# A minibinder against a MerR-family regulator

The starting design is a 75-residue helical minibinder that rests two helices against its target, a MerR-family DNA-binding transcriptional regulator from Micrococcales (possibly one domain of it). Nothing here has been made or tested; structures and outcomes alike are computed.

Target: MHIGEMAEKSGLSSRTLRHYEDIGLIPATGRTEGGFRVYTDDDFRRLMTIRRMKALNYSTAEMGELLALLDIVESDAPTQQRSDARGTLEALLEDARIRREKLARQVERADEFLGILRTRLG

Starting binder: NAEAETEAERRRSAKFAIKIMLRVVKERIGDPGGRAEALRLMKKLIKSLNPEDLAEFLAGLRKVIEEYLAEVAAQ

Binder helix 1 lays F16, A17, I20 and V24 along a target surface that includes L69, T88, A91 and L92. Its R12, K19, R23 and R28 pair with target carboxylates. Helix 2 adds L41, R40 and K44 around target E90. All changes below are in the binder, each variant built on the running best.

## Helices 1 and 2

Problem: With R to K at position 12, F to L at 16 and S to D at 48, is the binder predicted to become less sticky?

Solution: Yes, far less, with no reliable pose. Leucine may underfill the space F16 occupies against target L69, T88 and L92, while aspartate could repel target D84.

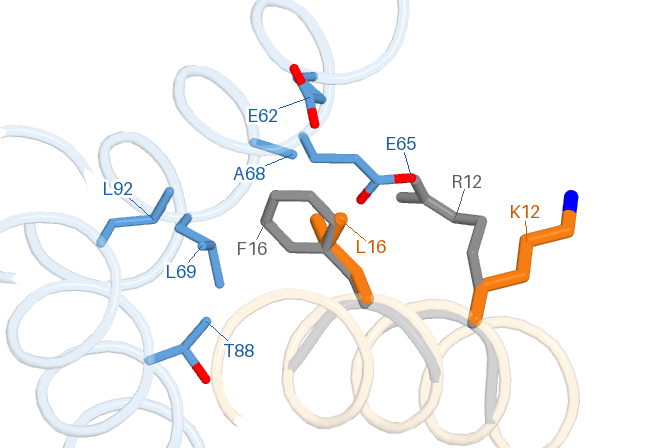
Changes at 12 and 16 on the earlier pose near target E65, L69 and L92, with old side chains gray, new ones orange and target residues blue. Each close-up shows one of several predicted models, with close polar atoms joined by dashes; the text counts only contacts that most of the models share.

Problem: Is the predicted effect of S to Q at position 13, E to K at 37 and I to V at 46 enhancing, neutral or detrimental?

Solution: Strongly detrimental, and the binder's placement becomes uncertain. The old contacts offer no explanation: S13 and I46 have no steady partners, and E37 sits unfavorably near target E94.

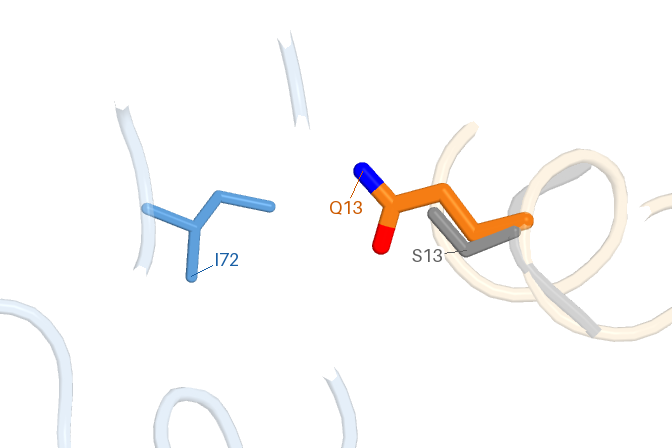
S to Q at 13 on the earlier pose, beside target I72.

Problem: Do A to G at position 17, L to R at 41 and K to F at 44 give a stronger predicted binder than the running best?

Solution: No, much weaker. G17 only grazes target T88. R41 pairs with target E90 and E94 but approaches positive R97 and gives up leucine's packing on A91. Binder positions 40 and 44 both lose salt bridges to E90, plausibly outweighing the gains.

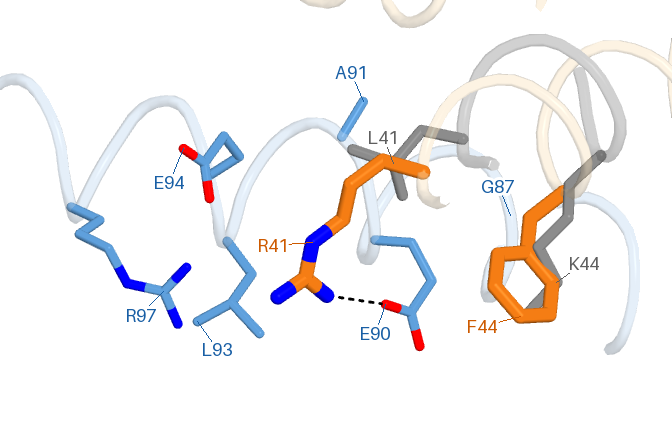
Changes at 41 and 44 near target E90, E94 and R97.

Problem: After R to E at position 28, R to I at 40 and K to L at 44, does modelled stickiness fall?

Solution: Yes, sharply, and no dependable complex emerges. Three positive partners for target E90, E94 and E101 disappear, and E28 probably adds repulsion.

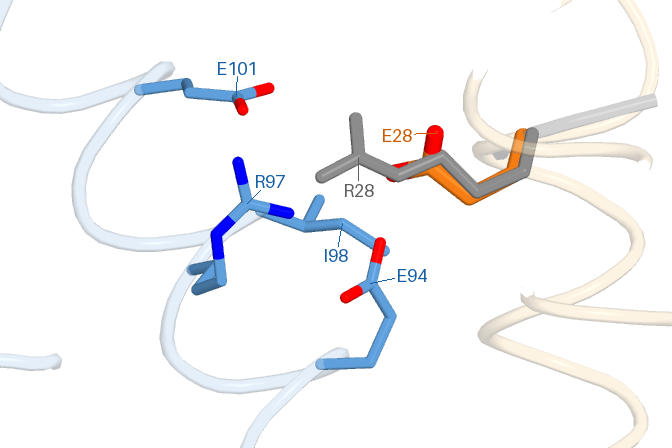
R to E at 28 on the earlier pose, near target E94 and E101.

Problem: How would you classify the predicted effect of A to S at position 17, K to R at 19 and R to N at 23?

Solution: Severely detrimental, leaving the pose unresolved. Short, neutral asparagine cannot replace R23's salt bridges to target E62 and D95, a possible cause.

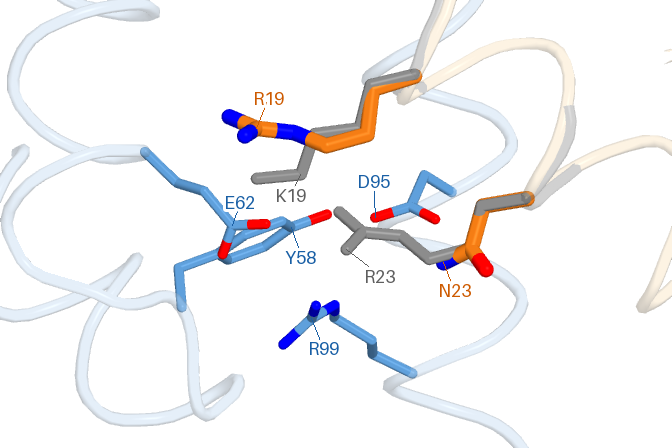
Changes at 19 and 23 on the earlier pose, near target E62 and D95.

## Helix 1 and neighboring positions

Problem: Is the variant with S to F at position 13, E to K at 37 and I to V at 46 a stronger predicted binder?

Solution: Yes, stronger, and it becomes the running best. F13 covers target A68, L69 and I72, where serine made no lasting contact. K37 pairs with target E94, though near R97, and binder R40 loses its bridge to E90. The earlier Q13 variant shares both other changes, so phenylalanine makes the difference between the two, presumably by burying nonpolar surface.

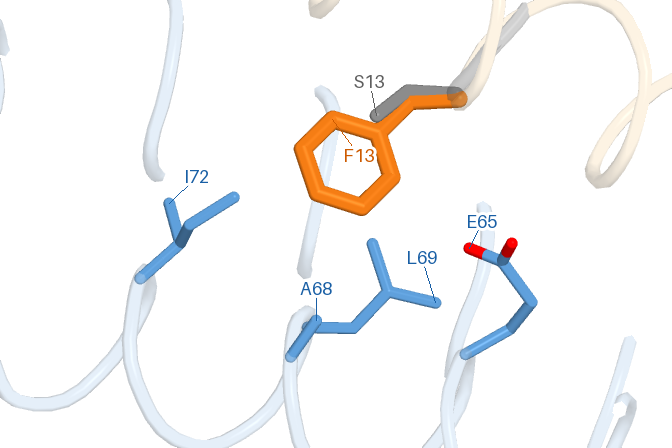
S to F at 13 beside target A68, L69 and I72.

Problem: With R to N at position 12, I to Q at 20 and R to K at 28, is the binder expected to be less sticky?

Solution: Yes, far less, and it finds no convincing placement. N12 cannot form a salt bridge with target E65, and glutamine brings a polar group to where I20 meets target A91 and L92.

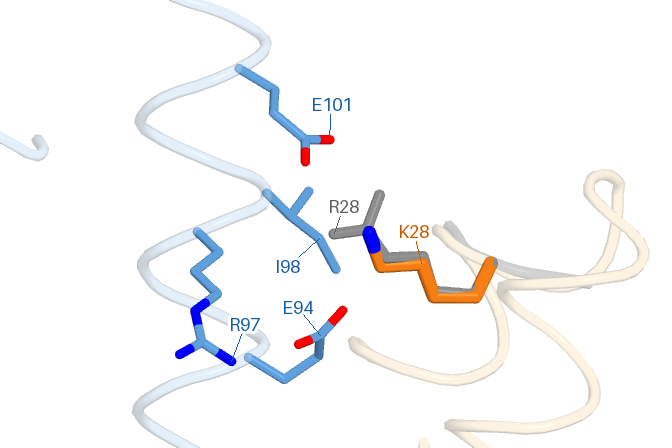
R to K at 28 on the earlier pose, near target E94 and E101.

Problem: What class of predicted effect follows R to L at position 23, K to R at 37 and L to K at 41?

Solution: Strongly detrimental, without a trustworthy pose. L23 offers target E62 and D95 no charge, while K41 puts a charge where leucine lay against target A91. Either could hurt.

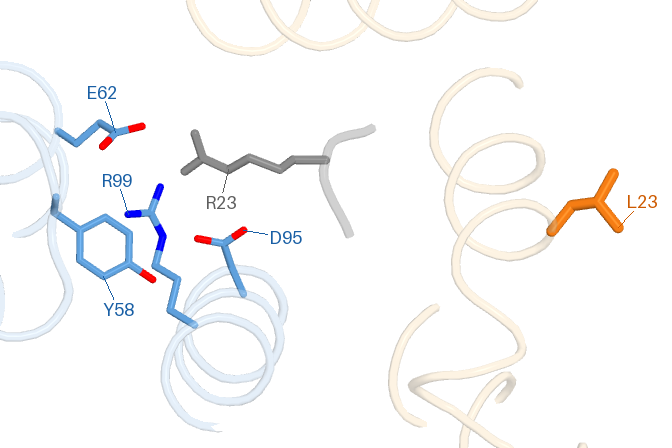
R to L at 23 on the earlier pose, near target E62 and D95.

Problem: Do R to V at position 12, F to W at 16 and R to I at 23 strengthen predicted binding?

Solution: No, it is much weaker and the pose is doubtful. Salt bridges to target E62, E65 and D95 become impossible, and tryptophan may crowd F16's site.

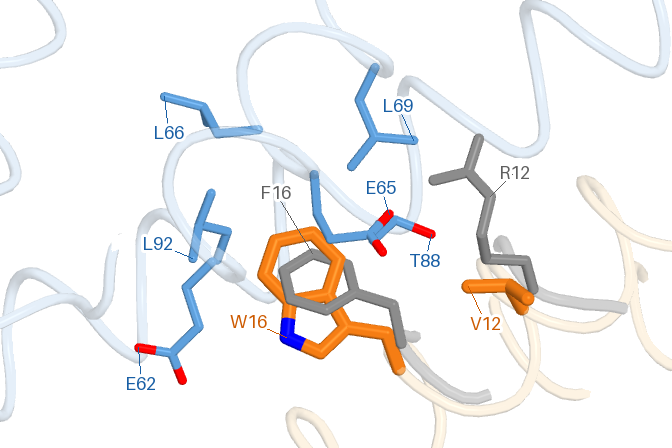
Changes at 12 and 16 near target E65, L69 and L92.

## The N-terminal loop and outlying positions

Problem: With N to S at position 1, E to L at 5 and D to E at 53, does predicted stickiness drop?

Solution: No, it rises, and all three changes carry forward. Unlike the unengaged E5, L5 nestles against target I72 and Q81, with a backbone hydrogen bond to Q81. Positions 1 and 53 stay unengaged, so leucine is the likeliest contributor, though it is not isolated.

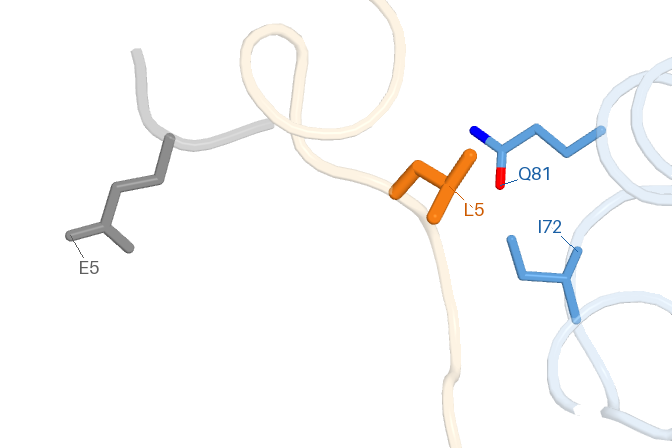
E to L at 5 near target I72 and Q81, with the old binder laid onto the new pose.

Problem: How do A to P at position 2, V to T at 25 and L to A at 39 affect predicted affinity?

Solution: Neutrally, so the running best stays. Only A2 even brushes the target, at D76 and A77. Losing that touch and a little packing by binder F16 and I20 apparently costs little.

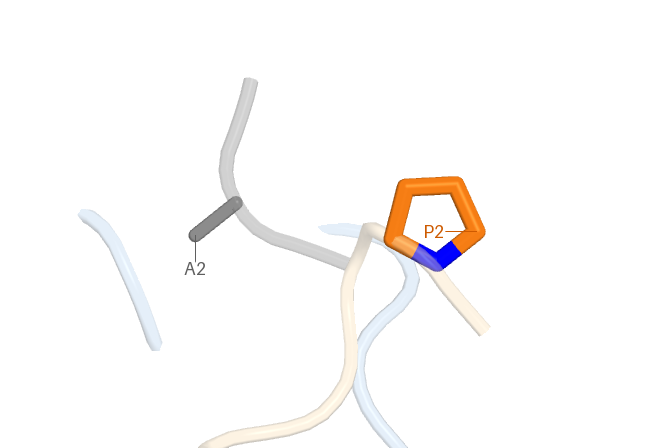
A to P at 2, with the old binder laid onto the new pose and no target residue close enough to draw.

Problem: Do A to P at position 2, A to G at 17 and A to K at 36 give a stronger predicted binder?

Solution: No, roughly equivalent, and they are not kept. Binder G17 and F16 ease away from target T88, while P2 and K36 lack steady contacts. Glycine's tolerance here points toward positions 41 and 44 for the earlier G17 variant's loss.

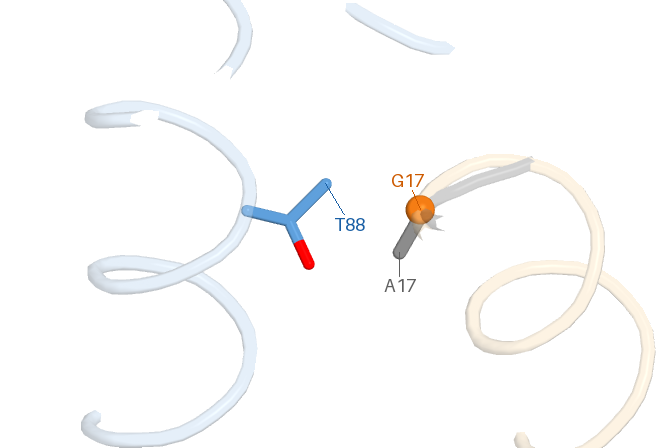
A to G at 17 beside target T88.

## The loop and the aromatic and charged sites of helix 1

Problem: With A to V at position 4, F to W at 13 and R to D at 28, is the modelled binder less sticky?

Solution: Yes, drastically, with no settled pose. Aspartate would face target E94 and E101 with like charge. Larger side chains might also disturb A4's fit on target P78 and F13's on I72.

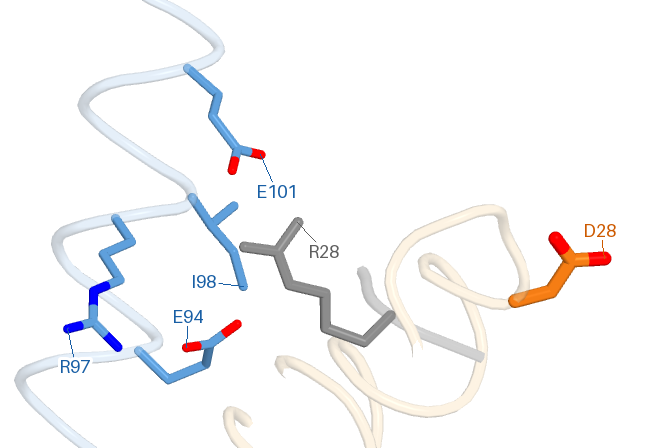
R to D at 28 on the earlier pose, near target E94 and E101.

Problem: Classify the predicted effect of F to M at position 16, R to Y at 23 and R to E at 28.

Solution: Heavily detrimental, and the complex is poorly defined. Both arginines' salt bridges are forfeited, and flexible methionine may cover target L69 and L92 less well than a ring.

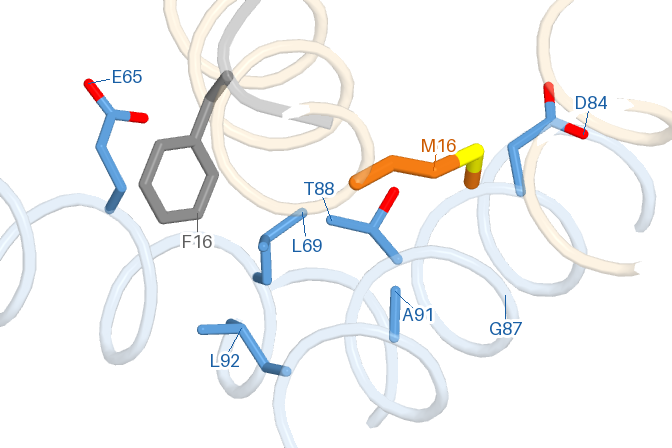
F to M at 16 on the earlier pose, near target L69, T88 and L92.

Problem: Do S to N at position 1, R to K at 11 and F to Q at 13 make a stronger predicted binder?

Solution: No, far weaker, with uncertain docking. Only F13 has steady target contacts, so polar glutamine again seems poorly suited to target A68, L69 and I72.

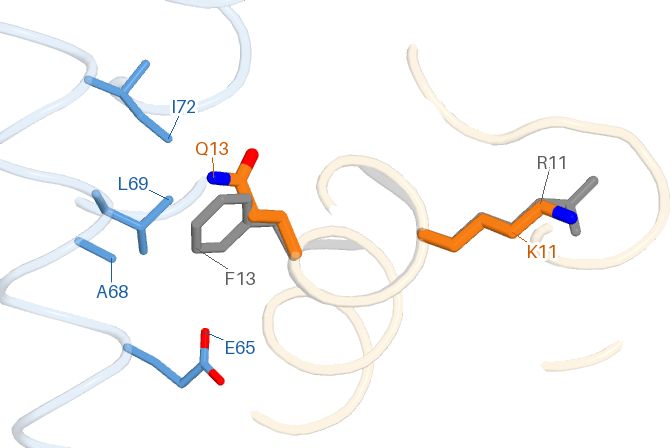
Changes at 11 and 13 on the earlier pose, near target A68, L69 and I72.

Problem: With E to Q at position 3, F to Y at 16 and R to Q at 28, does computed stickiness decline?

Solution: Yes, greatly. Y16 loses packing on target T88 and L92, perhaps to accommodate its hydroxyl. Q28 retains target I98 but has no salt bridges. Position 3 remains marginal.

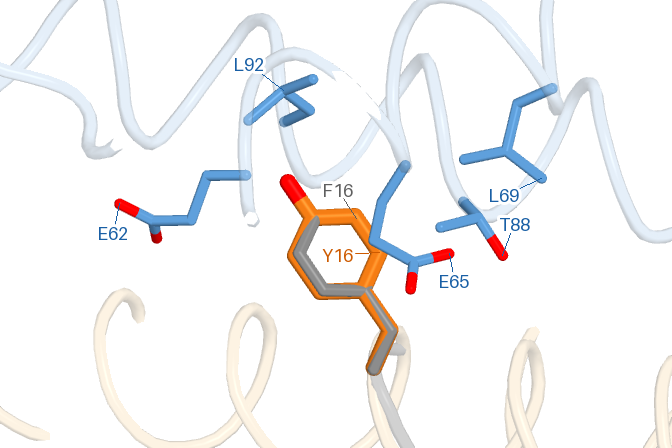
F to Y at 16 near target L69, T88 and L92.

Problem: Are R to E at position 12, F to Y at 13 and R to A at 28 predicted to be enhancing, neutral or detrimental?

Solution: Strongly detrimental. Y13 preserves phenylalanine's contacts, but E12 confronts target E65 with like charge and A28 loses its hold entirely. Charge pairing is the likelier culprit.

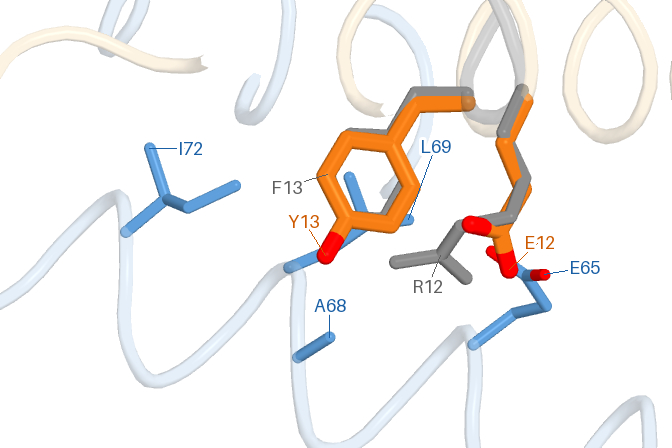
Changes at 12 and 13 near target E65, L69 and I72.

Problem: Do A to D at position 4, L to H at 5 and R to S at 28 strengthen modelled binding?

Solution: No, it is weaker. The more polar loop releases target P78, I72 and Q81, and short S28 scarcely reaches target E94 and I98. Both ends of the interface appear to loosen.

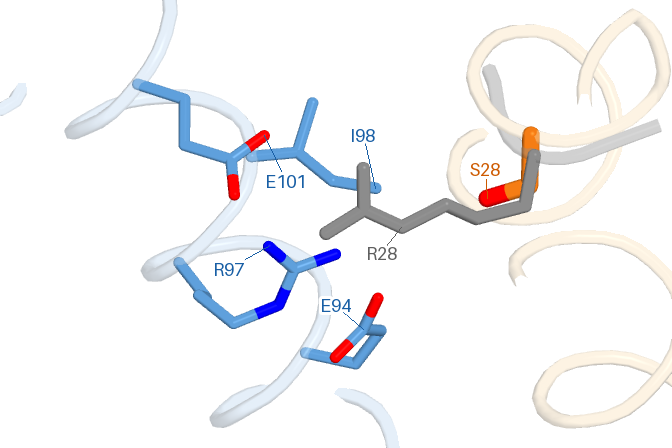
R to S at 28 near target E94, I98 and E101.

Problem: With F to N at position 16, I to F at 20 and R to E at 28, is the binder predicted to be less sticky?

Solution: Yes, far less, and no credible pose remains. N16 removes a central ring, F20 may crowd target A91 and L92, and E28 reverses a paired charge.

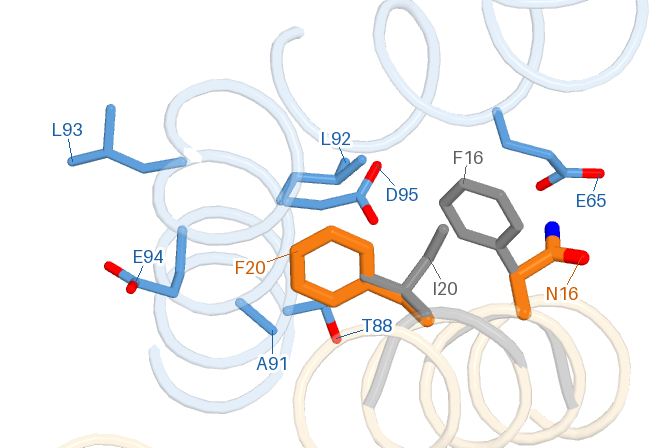
Changes at 16 and 20 on the earlier pose, near target T88, A91 and L92.

## The whole interface

The overall best carries S1, L5, F13, K37, V46 and E53. It is predicted to bind far better than the start, with a confidently modelled interface.

Final binder: SAEALTEAERRRFAKFAIKIMLRVVKERIGDPGGRAKALRLMKKLVKSLNPEELAEFLAGLRKVIEEYLAEVAAQ

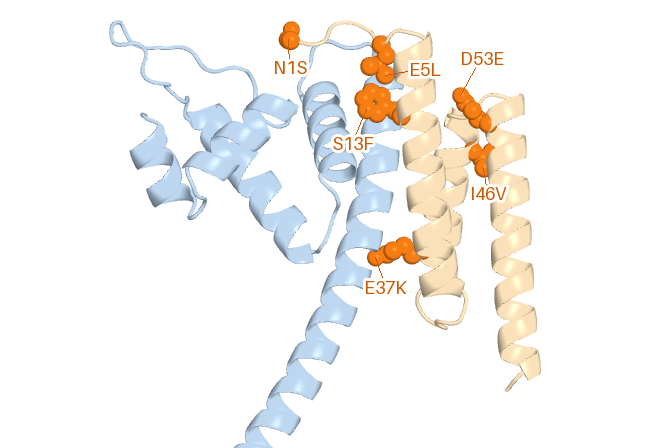
The final complex, with the target pale blue, the binder pale orange and changed side chains as orange spheres.

The predictions favor a nonpolar strip on the binder: L5 and F13 around target I72, F16 against L69, T88 and L92, and I20 and L41 on A91. Position 13 has the clearest evidence, preferring phenylalanine to glutamine.

Around that strip, they favor long positive side chains: binder R12 for target E65, K19 and R23 for E62 and D95, R28 for E94 and E101, and K37 and K44 for E94 and E90. Every variant replacing R12, F16, R23 or R28 fares worse, though always alongside other changes. The predictions argue against polar groups in the strip, replacing F16, and neutral or acidic residues at these salt bridges.